# Recognition of ribosomal protein uL30 by a helical minibinder

Target sequence: MPLFAVVRIKGTVNVRHDMRITMDLLNVRRKFWASVVPGTDSYMGMLEKVKDFVTYGEIDRETLKLLILKRGVTKNGERITEEVIRRNTNYGGIDEFVDALISEKVKLSDFNWIKPYFRLTPPKGGFKKSTKRPFSDGGELGYRGSSINELLRRMI

Starting binder sequence: MKEYTEEELLEAADDYMEVIYDYLEDGDYKELFRDFGEEFVLKFLQAFADFLGIDPNDYELIAKKLAELSDEEYEEFQEAFAEVVKEKLQ

A model of the two together, with the target as the first chain:
């Protein structure tokens, strides 16, 4: 089962209550927040519901590692490092932590010391296509498959 | 240097302004400087402070004034800020 990265592209203005609830459940409450979720039927249903507000796709191991090290933050505001991981888990560092997440032995939400979301900046080089159209139709929204990794690296 | 259309620069400026506001509203000042870089954040703060004649070091006031901008004020500042954003998008 692949892991999906979800990135909120649309802001909070005039968002319906049911959409807001779903995006809160996905941990993308604000513009350019990102989260990592398993590809379960439940999560895929949520992503389909909010596809006009987010973009998502299968995150690869190296992008997930970069995301955690560059944007990962503890609930106390501390940046996630090798030492932080060793201190809060039985893992030897970032590689073991990422391997456990990729294998879906654990989820980020299982840990009470880490924020379940990542704050990203607008992408370097800007959005190349319309943020009002789906990726499949020449835009930036919705499912983008492995292309999520290139976008994430420009936002990290 | 990359060339950006005016529309692209204005859209980018809007995105940066919205995200910067979110950090300021949350009081996440250290994170703001860390994530966007000291030079860029200082340029934003100074440009906005100059636009309204307020103290660039008063982050709470800046956040409040950002939220209170009329549509006309927002567009005017967005145009001025777009030049700063152009440098960031290199």
């Amino acid at each position: 089962m692949p892991l999906f990265a979800v990135v909120r592209i649309k802001g909070t203005v005039n968002v319906r209550h049911d959409m807001r609830i779903t995006m809160d459940l996905l941990n993308v409450r604000r513009k350019f927040w990102a989260s990592v979720v398993p590809g379960t039927d439940s999560y895929m249903g949520m992503l389909e519901k909010v596809k006009d507000f987010v973009t998502y796709g299968e995150i690869d191991r190296e992008t997930l590692k970069l995301l955690i090290l560059k944007r990962g933050v503890t609930k106390n505001g501390e940046r996630i490092t090798e030492e932080v991981i060793r201190r809060n888990t039985n893992y030897g560092g970032i590689d073991e932590f990422v391997d456990a997440l990729i294998s879906e032995k654990v989820k980020l939400s299982d840990f009470n010391w880490i924020k379940p979301y990542f704050r990203l900046t607008p992408p370097k080089g800007g959005f190349k296509k319309s943020t009002k159209r789906p990726f499949s139709d020449g835009g930036e929204l919705g499912y983008r498959g492995s292309s999520i990794n290139e976008l994430l690296r420009r936002m990290i | 240097m990359k060339e950006y259309t005016e529309e692209e620069l204005l859209e980018a400026a809007d995105d940066y302004m919205e995200v910067i506001y979110d950090y300021l509203e949350d009081g996440d000042y250290k994170e703001l400087f860390r994530d966007f870089g000291e030079e860029f954040v200082l340029k934003f703060l100074q440009a906005f402070a100059d636009f309204l004649g307020i103290d660039p070091n008063d982050y709470e006031l800046i956040a409040k004034k950002l939220a209170e901008l009329s549509d006309e004020e927002y567009e005017e500042f967005q145009e001025a800020f777009a030049e700063v954003v152009k440098e960031k998008l290199q």

The target is large ribosomal subunit protein uL30 from the TACK group of archaea. At the site, basic loop residues (R30, K31, R71, R79, R119) flank a less polar patch formed by F32, T121 and P122. The 90-residue binder meets this surface mainly with its first two helices.

All structures and outcomes here are computed predictions, not measurements. Each trial applies its swaps to the parent, the best design so far.

## Trial 1: Y16W+E18R+D26S

In the starting binder, Y16 rests on target P122, E18 forms a salt bridge with target K31, and D26 bridges to target R30 and R119. With these swaps, predicted binding gets worse.

W16 reaches target T121 as well as P122, but R18 sets a positive charge beside target K31, and S26 retains only a hydrogen bond to target R119. Poorer charge matching probably outweighs the added packing. The parent stays.

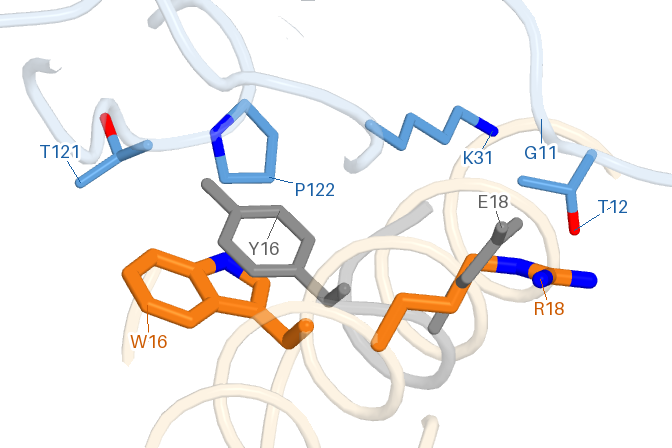
E18R and Y16W near target K31, T121 and P122, with old side chains gray, new ones orange and target residues blue. Dashes in these pictures mark polar contacts in a single prediction; the discussion ignores those that don't recur across predictions.

## Trial 2: E31Q+F36L+E60K

Binder F36, in helix 2, lies against target T121 and P122, while E31 and E60 have no lasting contact with the target. Swapped into the parent, this set boosts predicted binding.

L36 keeps the contact with target T121, Q31 grazes target V73, G77 and K115, and K60 makes no stable contact. Binder Y4 gains a hydrogen bond to the target's G125 backbone, though binder D35 loses its bridge to target R71. The binder may seat slightly differently, but no single swap can be credited. All three carry forward.

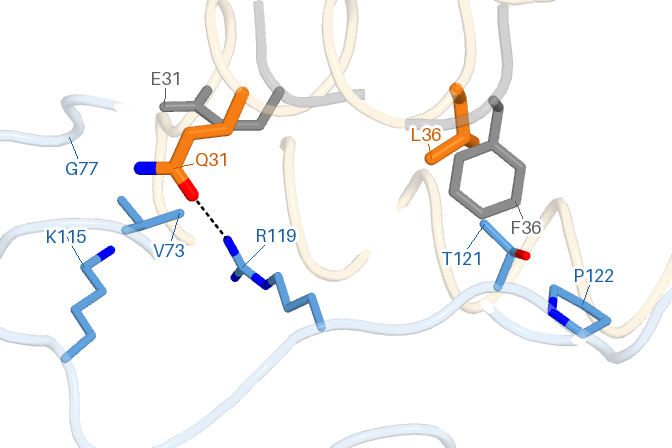
F36L and E31Q with target V73, G77, K115, T121 and P122.

## Trial 3: D22S

Binder D22, in helix 1, packs against target R30 and shares a backbone hydrogen bond with it. The computed verdict on D22S is an improved binder.

S22 still lies against target R30 and now hydrogen-bonds to target R119. A small, neutral hydroxyl may fit between these arginines better than a carboxylate, especially with binder E25 and D26 already supplying negative charge nearby. D22S joins the parent.

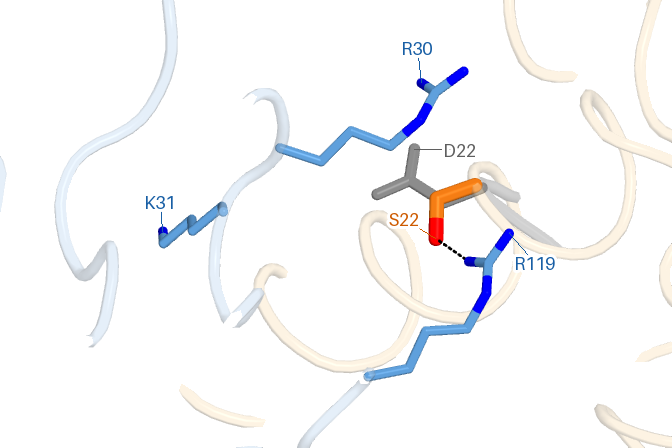
D22S with target R30, K31 and R119.

## Trial 4: D28E+Q31N

Binder D28, in the loop after helix 1, forms salt bridges with target K115 and R119, and binder Q31 touches target V73. Relative to the parent, modelled binding is essentially unchanged.

The longer E28 keeps the bridge to target K115 but loses R119. The shorter N31 trades its packing for a hydrogen bond to the target's G77 backbone. These conservative changes may be individually minor or may offset each other. The parent is kept.

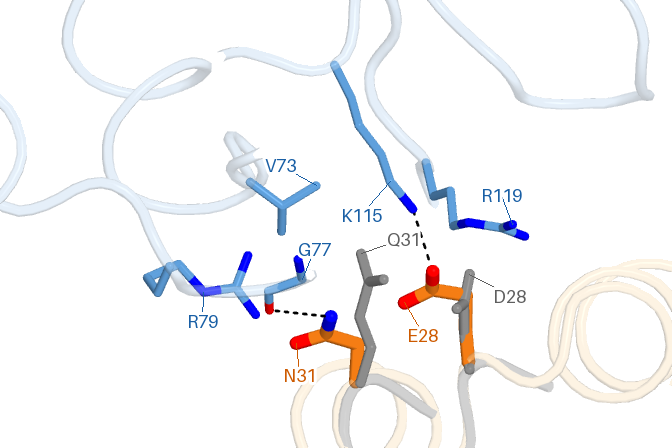
Q31N and D28E with target V73, G77, K115 and R119.

## Trial 5: D15L+D26G+Q31L

Binder D15 pairs with target K31 and lies against target F32 and P122. D26 bridges to target R30 and R119, and Q31 touches target V73. With these swaps in place, predicted binding falls sharply.

No reliable bound arrangement emerges. Leucine and glycine cannot replace the aspartates' salt bridges, and glycine can also loosen a helix, so helix 1 plausibly loses its hold. The swaps are dropped.

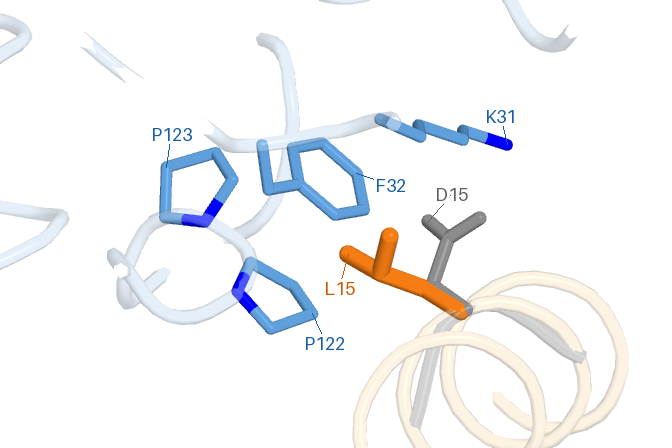
D15L laid onto the parent's pose, near target K31, F32 and P122.

## Trial 6: Y16K+D35H

Binder Y16 rests on target P122, and D35, in helix 2, only brushes target R71. For this pair, predicted binding gets much worse.

The variant cannot be placed on the target with confidence. Aromatic rings stack well on proline, whereas lysine brings a flexible positive charge to an already basic surface. Histidine also removes a negative charge near target R71. Either could contribute, and the parent stands.

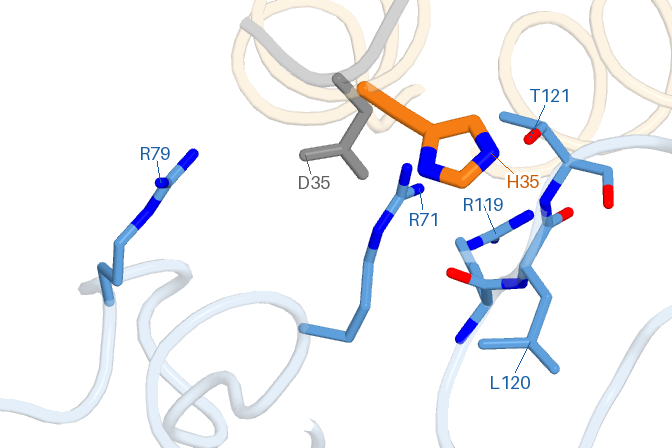
D35H laid onto the parent's pose, near target R71, R79 and R119.

## Trial 7: R34G+D35Q

Binder R34 lies against target R79 despite their like charges, and its neighbor D35 lightly touches target R71. Introduced into the parent, these swaps severely impair predicted binding.

The modelling finds no convincing complex. Any relief from repulsion is apparently not enough: glycine removes the side chain's packing and may destabilize helix 2, while glutamine neutralizes an acid facing arginine. Neither is kept.

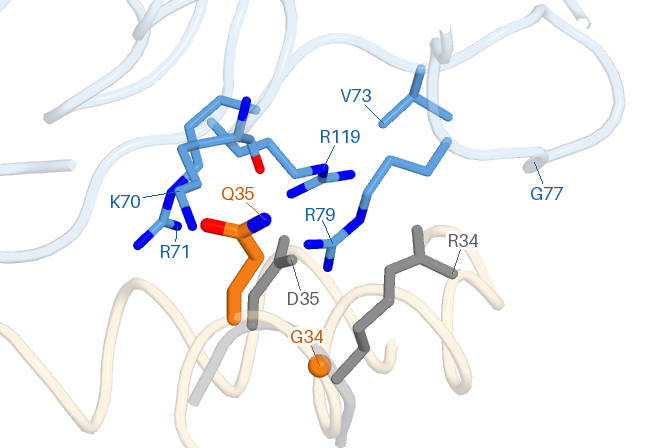
R34G and D35Q laid onto the parent's pose, near target R71, G77 and R79.

## Trial 8: Y23R

Binder Y23, in helix 1, packs against target R119. The computed verdict on Y23R is a greatly impaired binder.

This lone swap leaves the binding mode uncertain. Tyrosine offers arginine a broad, uncharged surface that can attract a cation. Replacing it with another arginine probably exchanges that packing for repulsion. Y23 stays.

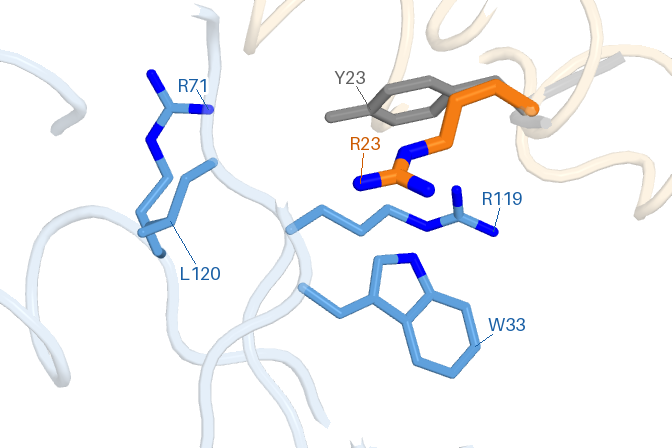
Y23R laid onto the parent's pose, near target W33, R71 and R119.

## Trial 9: F51K+K88Y

Binder F51 sits in helix 3 and K88 in helix 5, and neither has a persistent contact with the target. Relative to the parent, predicted binding improves.

The new residues make no lasting contact either, and binder L36 loses its packing on target T121. The contacts do not explain the gain, which may be an indirect effect on the binder's fold. Both swaps enter the parent.

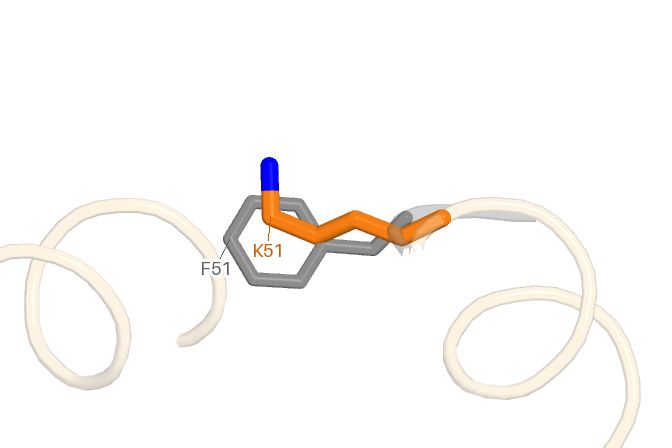
F51K, with no target residue close enough to be drawn.

## Trial 10: S22Q+Y23Q+D26L

Binder S22, Y23 and D26 all engage target R119, by a hydrogen bond, packing and a salt bridge respectively. S22 and D26 also contact target R30. With the three swaps in place, modelled binding falls steeply.

The binder shifts on the target. Q22 hydrogen-bonds to target W33 and the K31 backbone, Q23 only skims target R119, and L26 packs against it with no charge pairing. Binder K2 and Y4 lose packing on target G125. New salt bridges, from binder E7 to target K132 and binder D14 to target K31, apparently cannot make up for the weakened hold on the arginines. The parent remains.

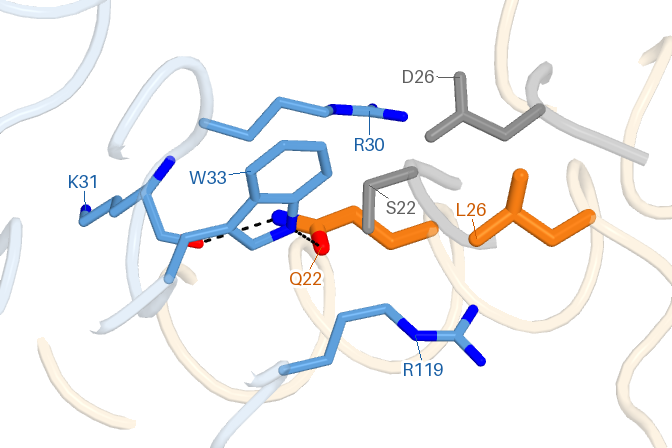
S22Q and D26L with target R30, K31, W33 and R119.

## Trial 11: D15Y+S22E+D35Y

In this parent, binder D15 bridges to target K31 and D35 to target R71, while S22 sits between target R30 and R119. When it comes to this combination, predicted binding gets far worse.

No dependable pose is found. The tyrosines add bulk where acids paired with basic residues, and glutamate may crowd the space that serine fits. The set is discarded.

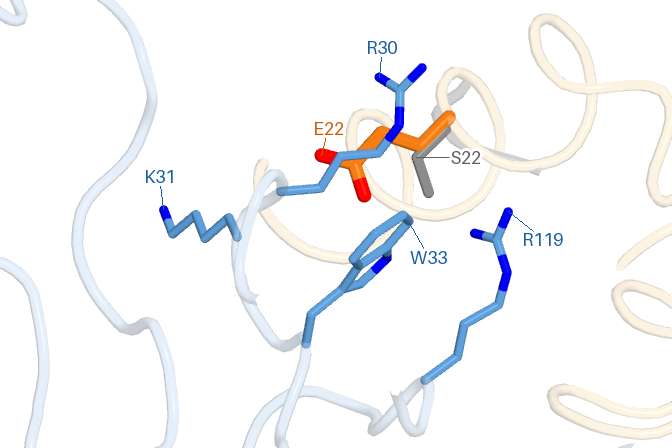
S22E laid onto the parent's pose, near target R30, K31, W33 and R119.

## Trial 12: R34E

Binder R34 hydrogen-bonds to the target's G77 backbone and packs against the like-charged target R79. Swapped into the parent, R34E makes little difference to predicted binding.

E34 forms a salt bridge with target R79, as does binder D35, but the backbone hydrogen bond and packing at position 34 are gone. The exchange seems to break even, so an apparent charge clash need not be a net liability. R34 is retained.

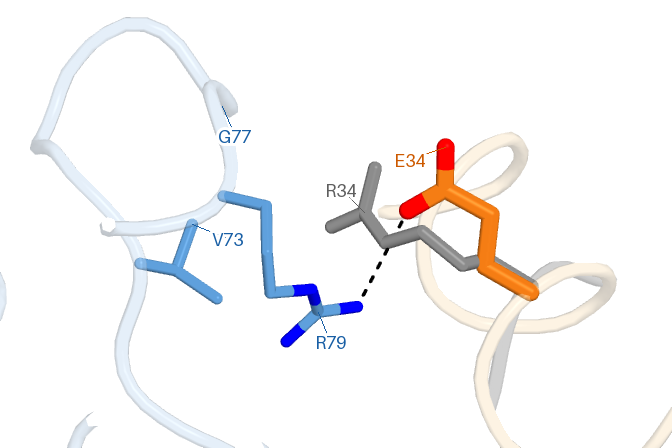
R34E with target V73, G77 and R79.

## Trial 13: Y16S+S22G+E25Q

Binder Y16 covers target T121 and P122, S22 touches target R30 and R119, and E25 bridges to target R30. The computed verdict on this variant is a much weaker binder.

Its position on the target is unresolved. The swaps remove a ring, the hydroxyl at position 22 and a charge, probably weakening helix 1 at several points. None carries forward.

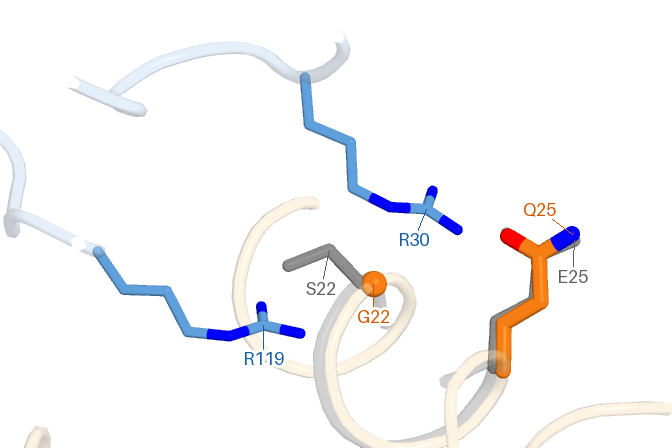
S22G and E25Q laid onto the parent's pose, near target R30 and R119.

## Trial 14: E18D+Y23F+D26N

Binder E18 pairs with target K31, Y23 lies on target R119, and D26 bridges to target R30 and R119. Relative to the parent, predicted binding deteriorates markedly.

Although each swap is conservative, no credible pose results. D18 has a shorter reach, F23 lacks the hydroxyl and N26 lacks the charge. The lost charge is a reasonable suspect, since every variant replacing D26 fares worse, but none tests it alone. The parent is unchanged.

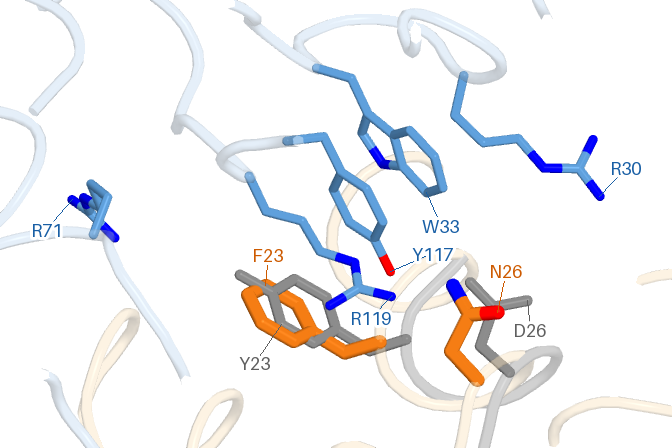
D26N and Y23F with target R30, W33, Y117 and R119.

## Trial 15: S22D+D28L

Binder S22 packs on target R30 and hydrogen-bonds to target R119, while D28 bridges to target K115 and R119. With this pair in place, predicted binding drops a long way.

D22 forms a salt bridge with target R30 but gives up the hydrogen bond to R119. L28 touches target R119 without pairing with either basic residue, and binder R34 loses its bond to the target's G77 backbone. Undoing the helpful D22S and removing the loop's acid probably both contribute. The parent is kept.

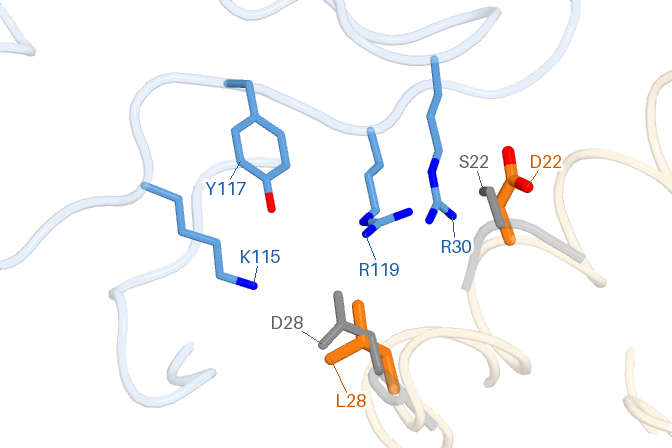
S22D and D28L with target R30, K115, Y117 and R119.

## The final design

The best design is that of trial 9, carrying D22S+E31Q+F36L+F51K+E60K+K88Y. Its interface is confidently modelled, and it is predicted to bind far better than the starting binder.

Final binder sequence: MKEYTEEELLEAADDYMEVIYSYLEDGDYKQLFRDLGEEFVLKFLQAFADKLGIDPNDYKLIAKKLAELSDEEYEEFQEAFAEVVKEYLQ

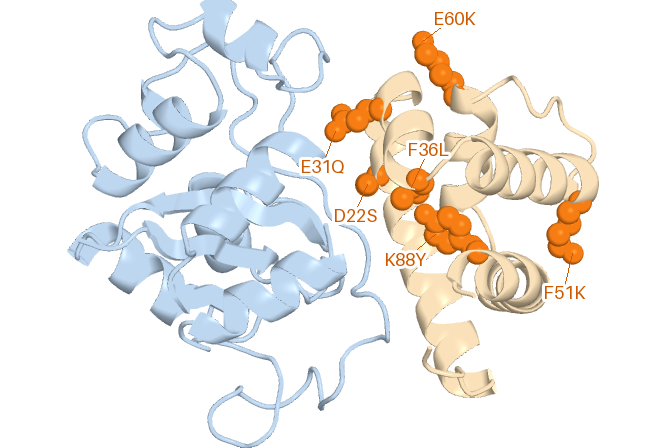
The final complex, with the target pale blue, the binder pale orange and side chains that differ from the start as orange spheres.

## What this target wants from a binder

The predictions favor an acidic face on helix 1 and the loop after it: binder D15 and E18 for target K31, E25 and D26 for target R30, and D26 and D28 for target R119, with D28 also reaching target K115. Between these charges they favor packing, with binder Y16 and V19 over the target's F32, T121 and P122 patch. The clearest evidence, from single swaps, is around target R119, where binder position 22 prefers serine to aspartate and position 23 strongly prefers tyrosine to arginine.

At the edges, binder D35 pairs with target R71, and K2 and Y4 hold the target's G125 backbone. Position 34 accepts arginine or glutamate, and E28 with N31 is tolerated.

The predictions argue against new positive charges on the contact face of helix 1, glycine in the contacting helices, and neutral replacements for the paired acids, though most of this evidence comes from combined swaps. An extra salt bridge does not guarantee better predicted binding, and positions away from the interface can matter too.